The target is a bacterial HigB family toxin from a type II toxin-antitoxin system.

Target sequence: MKVISKKPLKEFWLKNPETESQLKSWFKEVSKATWESPADIKQDYTKASILKGGRVVFNICGNRYRLIVEINFMRQWVFIRFIGTHKDYDKLDAQTI

Starting binder: DDMFLEALIIMIDELEFIEDQVDEEYKKRIQRLKKILKSFKREYKAAEGNDEAMEEFEILIEILIELYAELMDMLEDEIYGDDD

A model of the two together, with the target as the first chain:
């Protein structure tokens, strides 16, 4: 899939160095993946939260951080919508950010 | 709301982020692609409401995304760093 873009991940791990390894691994896995449905994502990321409209919430560094993406399965595009602490995540609406 | 327009905006933003982090040869390629994307974004927005033009622009945007992805893959080690 095409992750659009890697910039938000790099900006985040520069400020939160403990996330660098897992965010790089996540990017490599998603870039190689050909997910055709939310079920494919759950098979690879069993703790991911599947939302409506192609949105998915990933846990990074256990439960400390959240990564929200929006996926177009037909085009194989992945948009990064949010990366932050679980505390910041609790303040937003994951379905509309 | 328009995923194609969003993709263009995000790609331009990333190209601006990385252009000063690479060798001069790659900087020129990044700047050229950035100019193409910015010009295309203006034309894409102007074509709103013209269904035939929009269909052609959507095909071209997908080609531009592929060129962008190829450039990012070539530069990954220099910009986003690898361990070891």
């Amino acid at each position: 899939m095409k992750v659009i873009s890697k910039k938000p991940l790099k900006e985040f791990w520069l400020k939160n160095p403990e996330t660098e390894s897992q965010l790089k691994s996540w990017f490599k896995e998603v870039s190689k993946a050909t997910w055709e449905s939310p079920a494919d994502i759950k098979q690879d990321y069993t703790k991911a939260s599947i939302l409506k409209g192609g949105r998915v919430v990933f846990n990074i560094c256990g439960n400390r951080y959240r990564l929200i993406v929006e996926i177009n399965f037909m085009r194989q595009w992945v948009f990064i919508r949010f990366i932050g602490t679980h505390k910041d995540y609790d303040k937003l609406d994951a379905q509309t950010i | 709301d328009d995923m194609f327009l969003e993709a263009l905006i995000i790609m331009i933003d990333e190209l601006e982020f990385i252009e000063d982090q690479v060798d001069e040869e790659y900087k020129k390629r990044i700047q050229r692609l950035k100019k193409i994307l910015k010009s295309f974004k203006r034309e894409y927005k102007a074509a709103e409401g013209n269904d035939e033009a929009m269909e052609e622009f959507e095909i071209l945007i997908e080609i531009l995304i592929e060129l962008y992805a190829e450039l990012m893959d070539m530069l990954e080690d220099e910009i986003y760093g690898d361990d070891d």

All structures and binding effects described here are computed predictions, and none has been measured.

## Candidate 1: I10L

What happens when I10L swaps one branched hydrophobic side chain for another in the binder's first helix?

Result: The candidate ranks better than the starting design and becomes the parent. I10 lies against target I4, S5 and F79; leucine keeps I4 and F79 but leaves S5. Elsewhere, binder A7 reaches target I4, binder E76 and Y80 reach target F27, and binder E14 loses target K7. Leucine's shape may let the helices settle more comfortably.

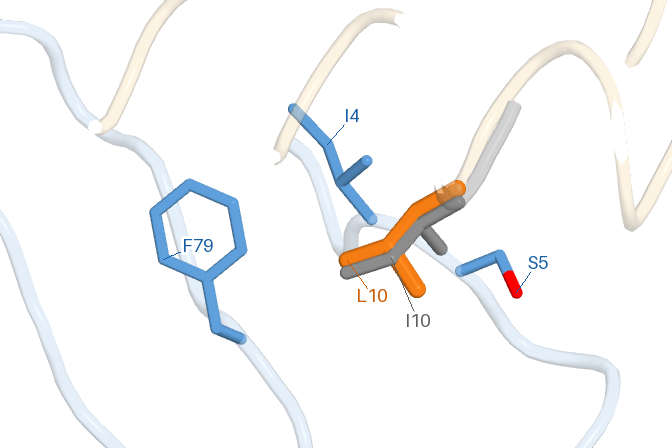
I10L, with the old side chain in gray, the new one in orange, and target I4, S5 and F79 in blue. Here and below, any dashes link polar atoms that lie close in one sampled model; the text goes by what most predictions agree on, which may be fewer bonds.

## Candidate 2: I65V, D82I

How does the binder fare with I65V in helix 3 and D82I in the tail?

Result: The predicted effect is positive, and both mutations carry forward. The smaller V65 keeps target I4 and W77 but loses K2. I82 gives up aspartate's salt bridges to target K24 and K28, and instead rests against both lysines and F27. Lysine's long hydrocarbon stem can suit a nonpolar neighbor, although either mutation could account for the gain.

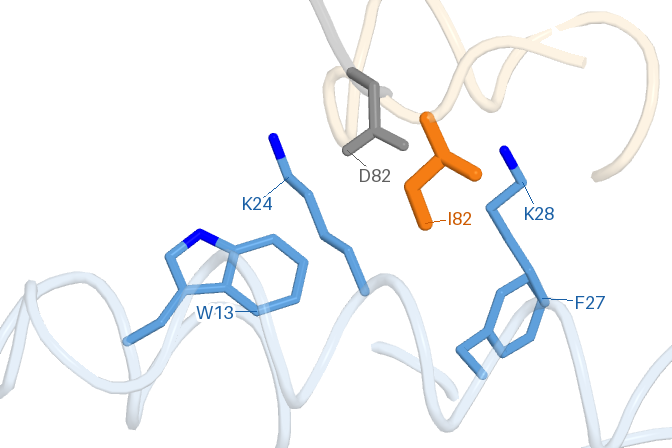
D82I beside target W13, K24, F27 and K28.

## Candidate 3: A69V

Does adding bulk to helix 3 with A69V make a difference?

Result: It ranks about level with the parent, which stays. Alanine and valine both touch only target K2, so the extra carbons find no new partner.

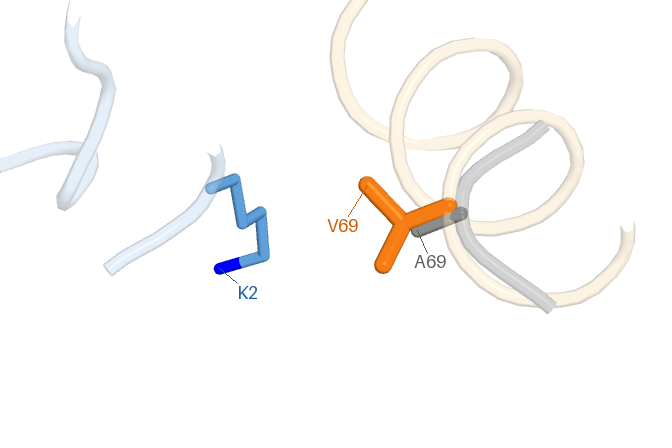
A69V next to target K2.

## Candidate 4: L10F

What if L10F puts an aromatic ring in helix 1?

Result: The predicted effect is neutral, and leucine is kept. Phenylalanine meets the same target residues, I4 and F79. This patch appears to have room for a ring without rewarding it.

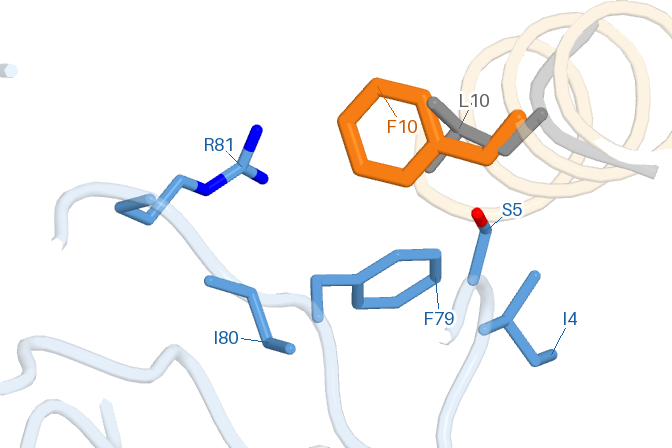
L10F among target I4, S5, F79, I80 and R81.

## Candidate 5: D13Q, M72E, I82V

What is the net effect of D13Q in helix 1, M72E in helix 3 and I82V in the tail?

Result: The combination is expected to hurt and is dropped. Q13 loses aspartate's salt bridge to target K7, while V82 keeps target K28 but no longer reaches K24 or F27. E72 gains a salt bridge to target K6, which methionine only grazes, and binder V65 picks up target K2. The losses seem to outweigh the gains, though their shares cannot be separated.

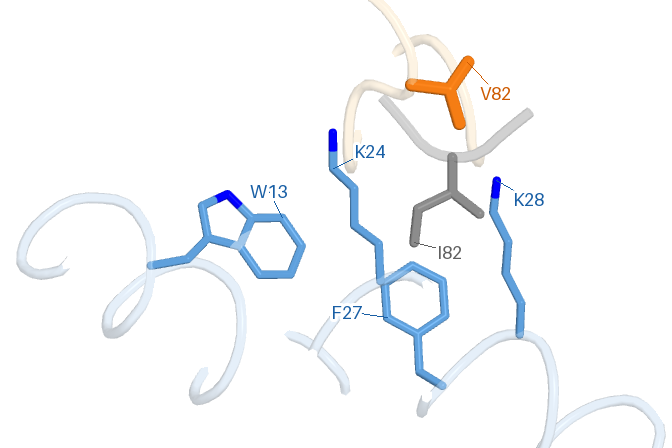
I82V with target W13, K24, F27 and K28.

## Candidate 6: E6K, L10F, D13V

How does helix 1 respond to E6K, L10F and D13V together?

Result: This candidate ranks far worse, so the parent stands. The binder can no longer be placed reliably on the target, leaving only the old contacts to reason from. In the parent, E6 and D13 form salt bridges with target R81 and K7, respectively. Both acids are now gone, and the new lysine may repel R81. Since L10F alone is neutral, suspicion falls on the charge changes.

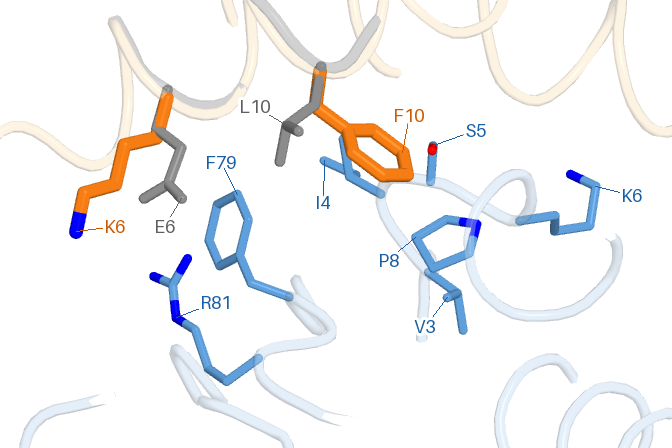
L10F and E6K laid onto the parent's pose, with target residues including I4, S5, F79 and R81.

## Candidate 7: E66V

Does it matter if E66V removes a charge from helix 3?

Result: The ranking hardly moves, and the parent is retained. E66 forms a salt bridge with target K2, whereas valine only brushes that lysine. This bridge looks dispensable, perhaps because water competes for both charges.

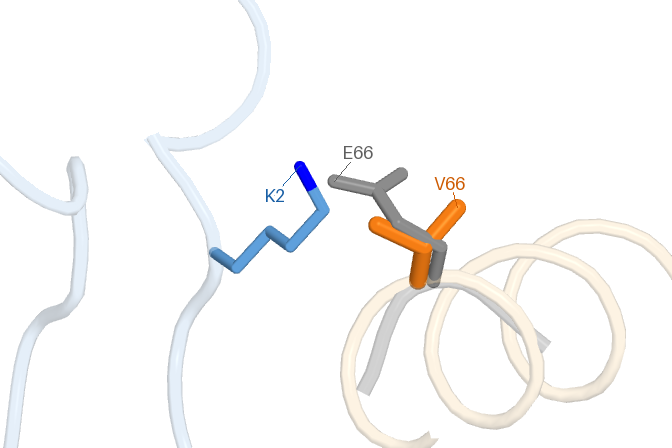
E66V near target K2.

## Candidate 8: A7N

What follows when A7N brings a polar amide into helix 1?

Result: The predicted effect is strongly negative, and alanine stays. Its methyl group sits against target W77 and F79, while asparagine keeps only F79. Binder E6, F17 and Q21 also lose contacts with target F79, E11 and K10, respectively. A larger, polar group probably fits poorly against these rings and disturbs the seating of the helix.

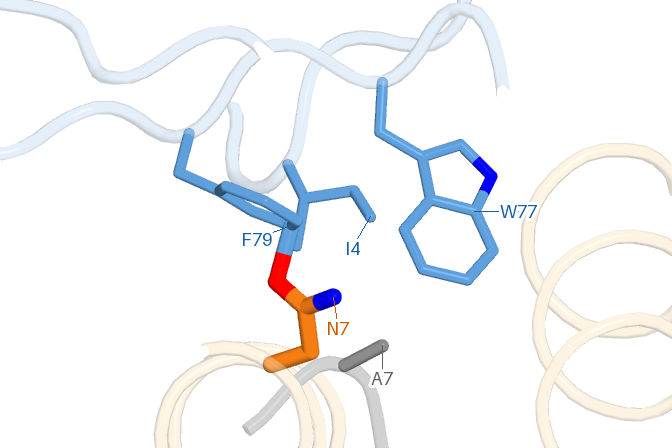
A7N facing target I4, W77 and F79.

## Candidate 9: A7K

And what about A7K, a long, flexible, charged side chain at the same position?

Result: It ranks far worse than the parent and is discarded. No dependable bound arrangement emerges, so the lysine's contacts are unknown. A plausible reading is that alanine's place against target W77 and F79 cannot accommodate the length, the charge or both.

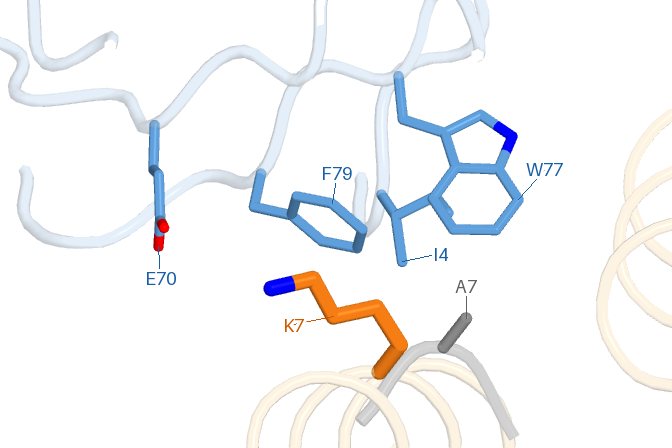
A7K with target I4, E70, W77 and F79.

## Candidate 10: A7L, M72W, D83Q

How does the nonpolar A7L do alongside M72W in helix 3 and D83Q in the tail?

Result: The set is expected to hurt badly, and none of it is kept. L7 retains target W77 and F79 and adds I4, but binder E6 loses F79. W72 leans on target K7, where methionine skims K6. Q83 loses the backbone hydrogen bond to target K28 and only grazes K24. Crowding at binder position 7 would fit all three replacements of alanine, but here the other mutations may contribute.

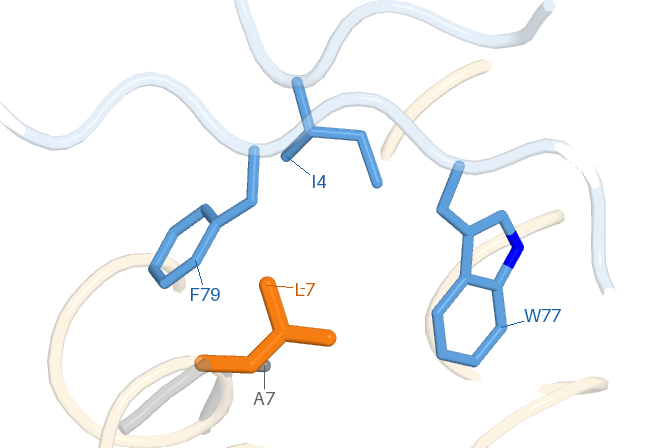
A7L with target I4, W77 and F79, the parent laid onto the new pose.

## Candidate 11: E6T, A69I, M74E

Where do E6T in helix 1 and A69I and M74E in helix 3 leave the design?

Result: It ranks better, and all three mutations enter the parent. T6 keeps target F79 but gives up the salt bridge to R81. I69 touches target K2, as alanine does, and position 74 has no consistent partner before or after. Binder E14 regains target K7, and binder Y68 meets target I4. A subtly improved fit is possible, but the contacts single out no one mutation.

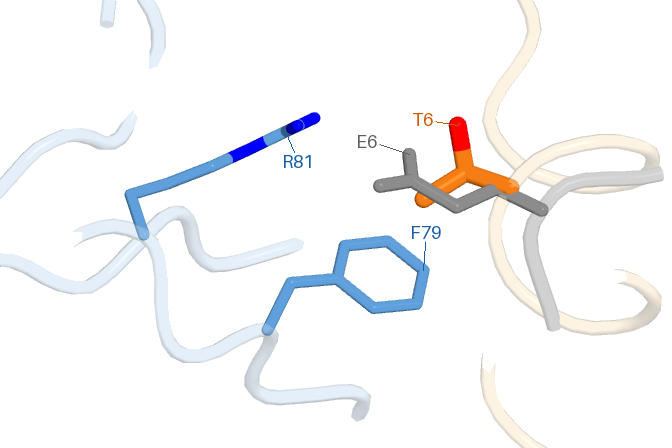
E6T beside target F79 and R81.

## Candidate 12: Y80Q

What comes of Y80Q, which trades a ring for an amide at the end of helix 3?

Result: A large negative effect is predicted, so tyrosine remains. Y80 nestles against target K6, K10 and W13, while glutamine finds no lasting partner. Binder I79 loses its backbone hydrogen bond to target K10, and binder Y68 and E76 lose target I4 and F27. New polar links, from binder E14 to the backbone of target K7 and from E76 to target K6, do not compensate. The ring probably anchors this end of the helix.

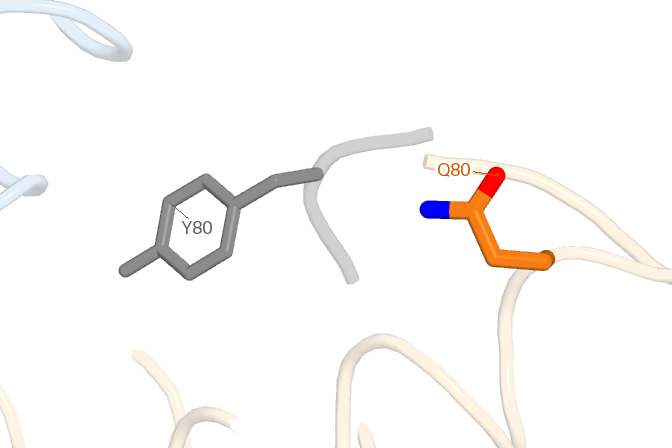
Y80Q with the parent laid onto the new pose and no target residue near enough to draw.

## Candidate 13: F4L, T6D

How do F4L and T6D play out near the start of helix 1?

Result: Together they make little predicted difference, and neither is adopted. L4 keeps target W77 but loses R75; D6 keeps target F79 and restores the bridge to R81. Binder L10 and E14 gain contacts around target S5 and K6, while binder D13, F17 and E62 lose some packing. These gains and losses may cancel.

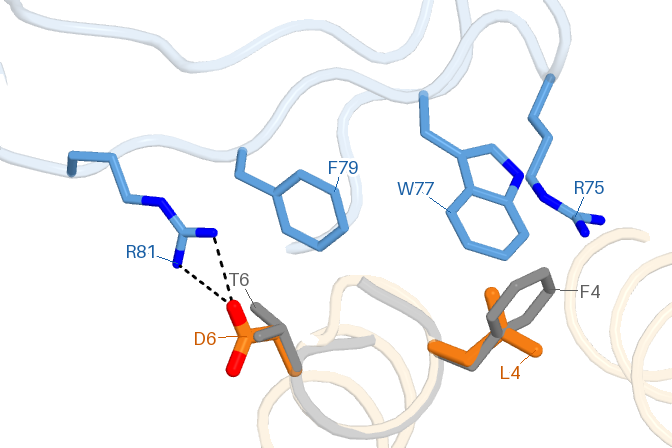
F4L and T6D with target R75, W77, F79 and R81.

## Candidate 14: E76Q

Does neutralizing a helix 3 acid with E76Q shift the ranking?

Result: The candidate ranks roughly even, leaving the parent in place. E76 rests against target F27, and glutamine makes only glancing contact there. Neither the charge nor that packing seems essential.

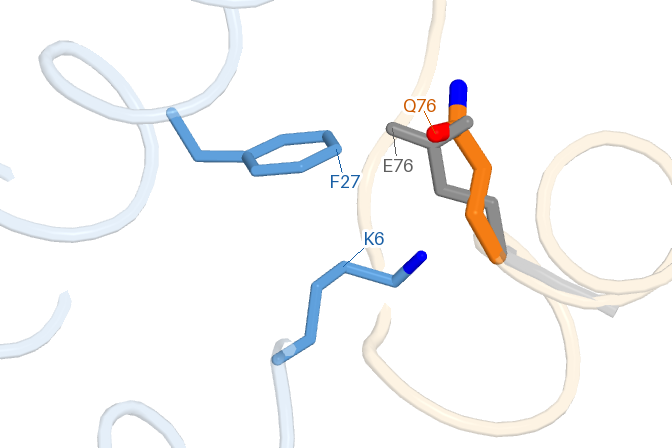
E76Q near target K6 and F27.

## Candidate 15: I61V, E62K, Y80F

What happens when helix 3 takes I61V, E62K and Y80F at once?

Result: The design ranks far worse and is set aside. Position 61 has no stable contact in either form. K62 keeps target W77 but loses glutamate's packing and salt bridge with R75, which it may repel. F80 keeps target K6 and K10 but loses W13. Binder A7 also loses target W77, while binder E14 and M72 gain backbone hydrogen bonds. The charge reversal and the missing hydroxyl are both plausible causes, and neither is tested alone.

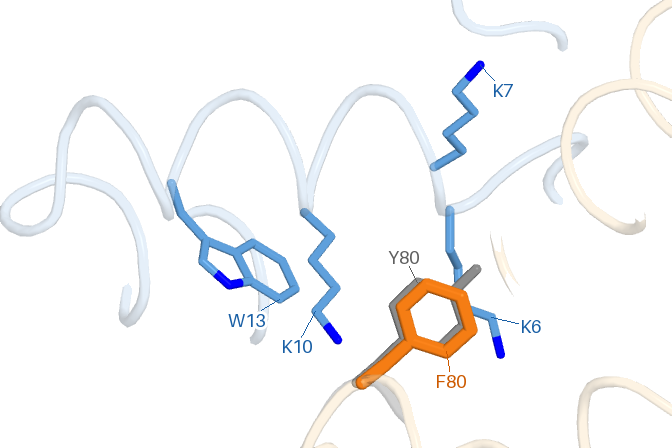
Y80F among target K6, K7, K10 and W13.

## Candidate 16: D1Q

What does D1Q do at the binder's N-terminus?

Result: It is expected neither to help nor to hurt, and the parent is unchanged. D1 has no regular partner, and glutamine only skims target R55 and E70, suggesting a position at the fringe of the interface.

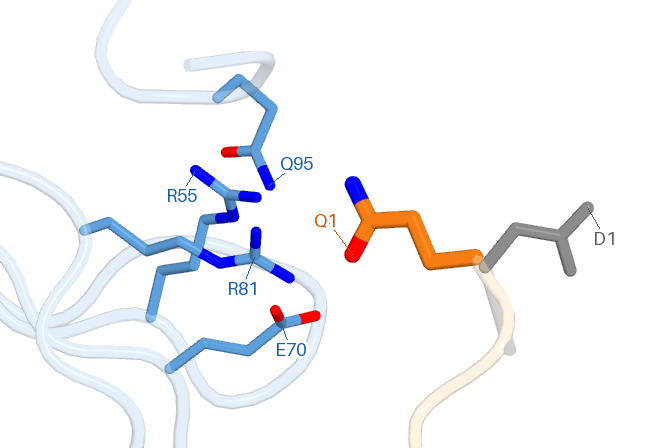
D1Q with target R55, E70, R81 and Q95.

## What the target favors

Candidate 11 is the best overall and ranks far better than the start, with a confidently predicted interface. It carries E6T, I10L, I65V, A69I, M74E and D82I.

Final binder: DDMFLTALILMIDELEFIEDQVDEEYKKRIQRLKKILKSFKREYKAAEGNDEAMEEFEILIEILVELYIELMDELEDEIYGIDD

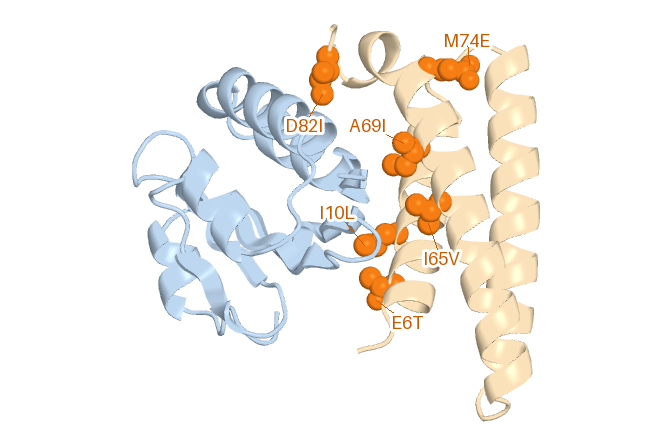
The final complex, with the target in pale blue, the binder in pale orange and side chains that differ from the start as orange spheres.

The predictions favor a close, largely nonpolar fit over target I4, W77 and F79, supplied by binder M3, F4, A7, L10 and V65. Position 7 does best as a small alanine, and every candidate with something larger there ranks far worse. Position 10 prefers leucine to isoleucine and tolerates phenylalanine.

At the other end, they favor tyrosine at binder position 80, against target K6, K10 and W13. Isoleucine at 82 appears to suit target K24, F27 and K28, though that evidence comes from combined mutations.

Acids at binder positions 13 and 62, facing target K7 and R75, look worth keeping, with the same caveat. Those at 6, 66 and 76 appear replaceable. Overall, the predictions favor keeping bulk out of position 7, preserving the tyrosine at 80, and avoiding positive charges opposite target R75 and R81.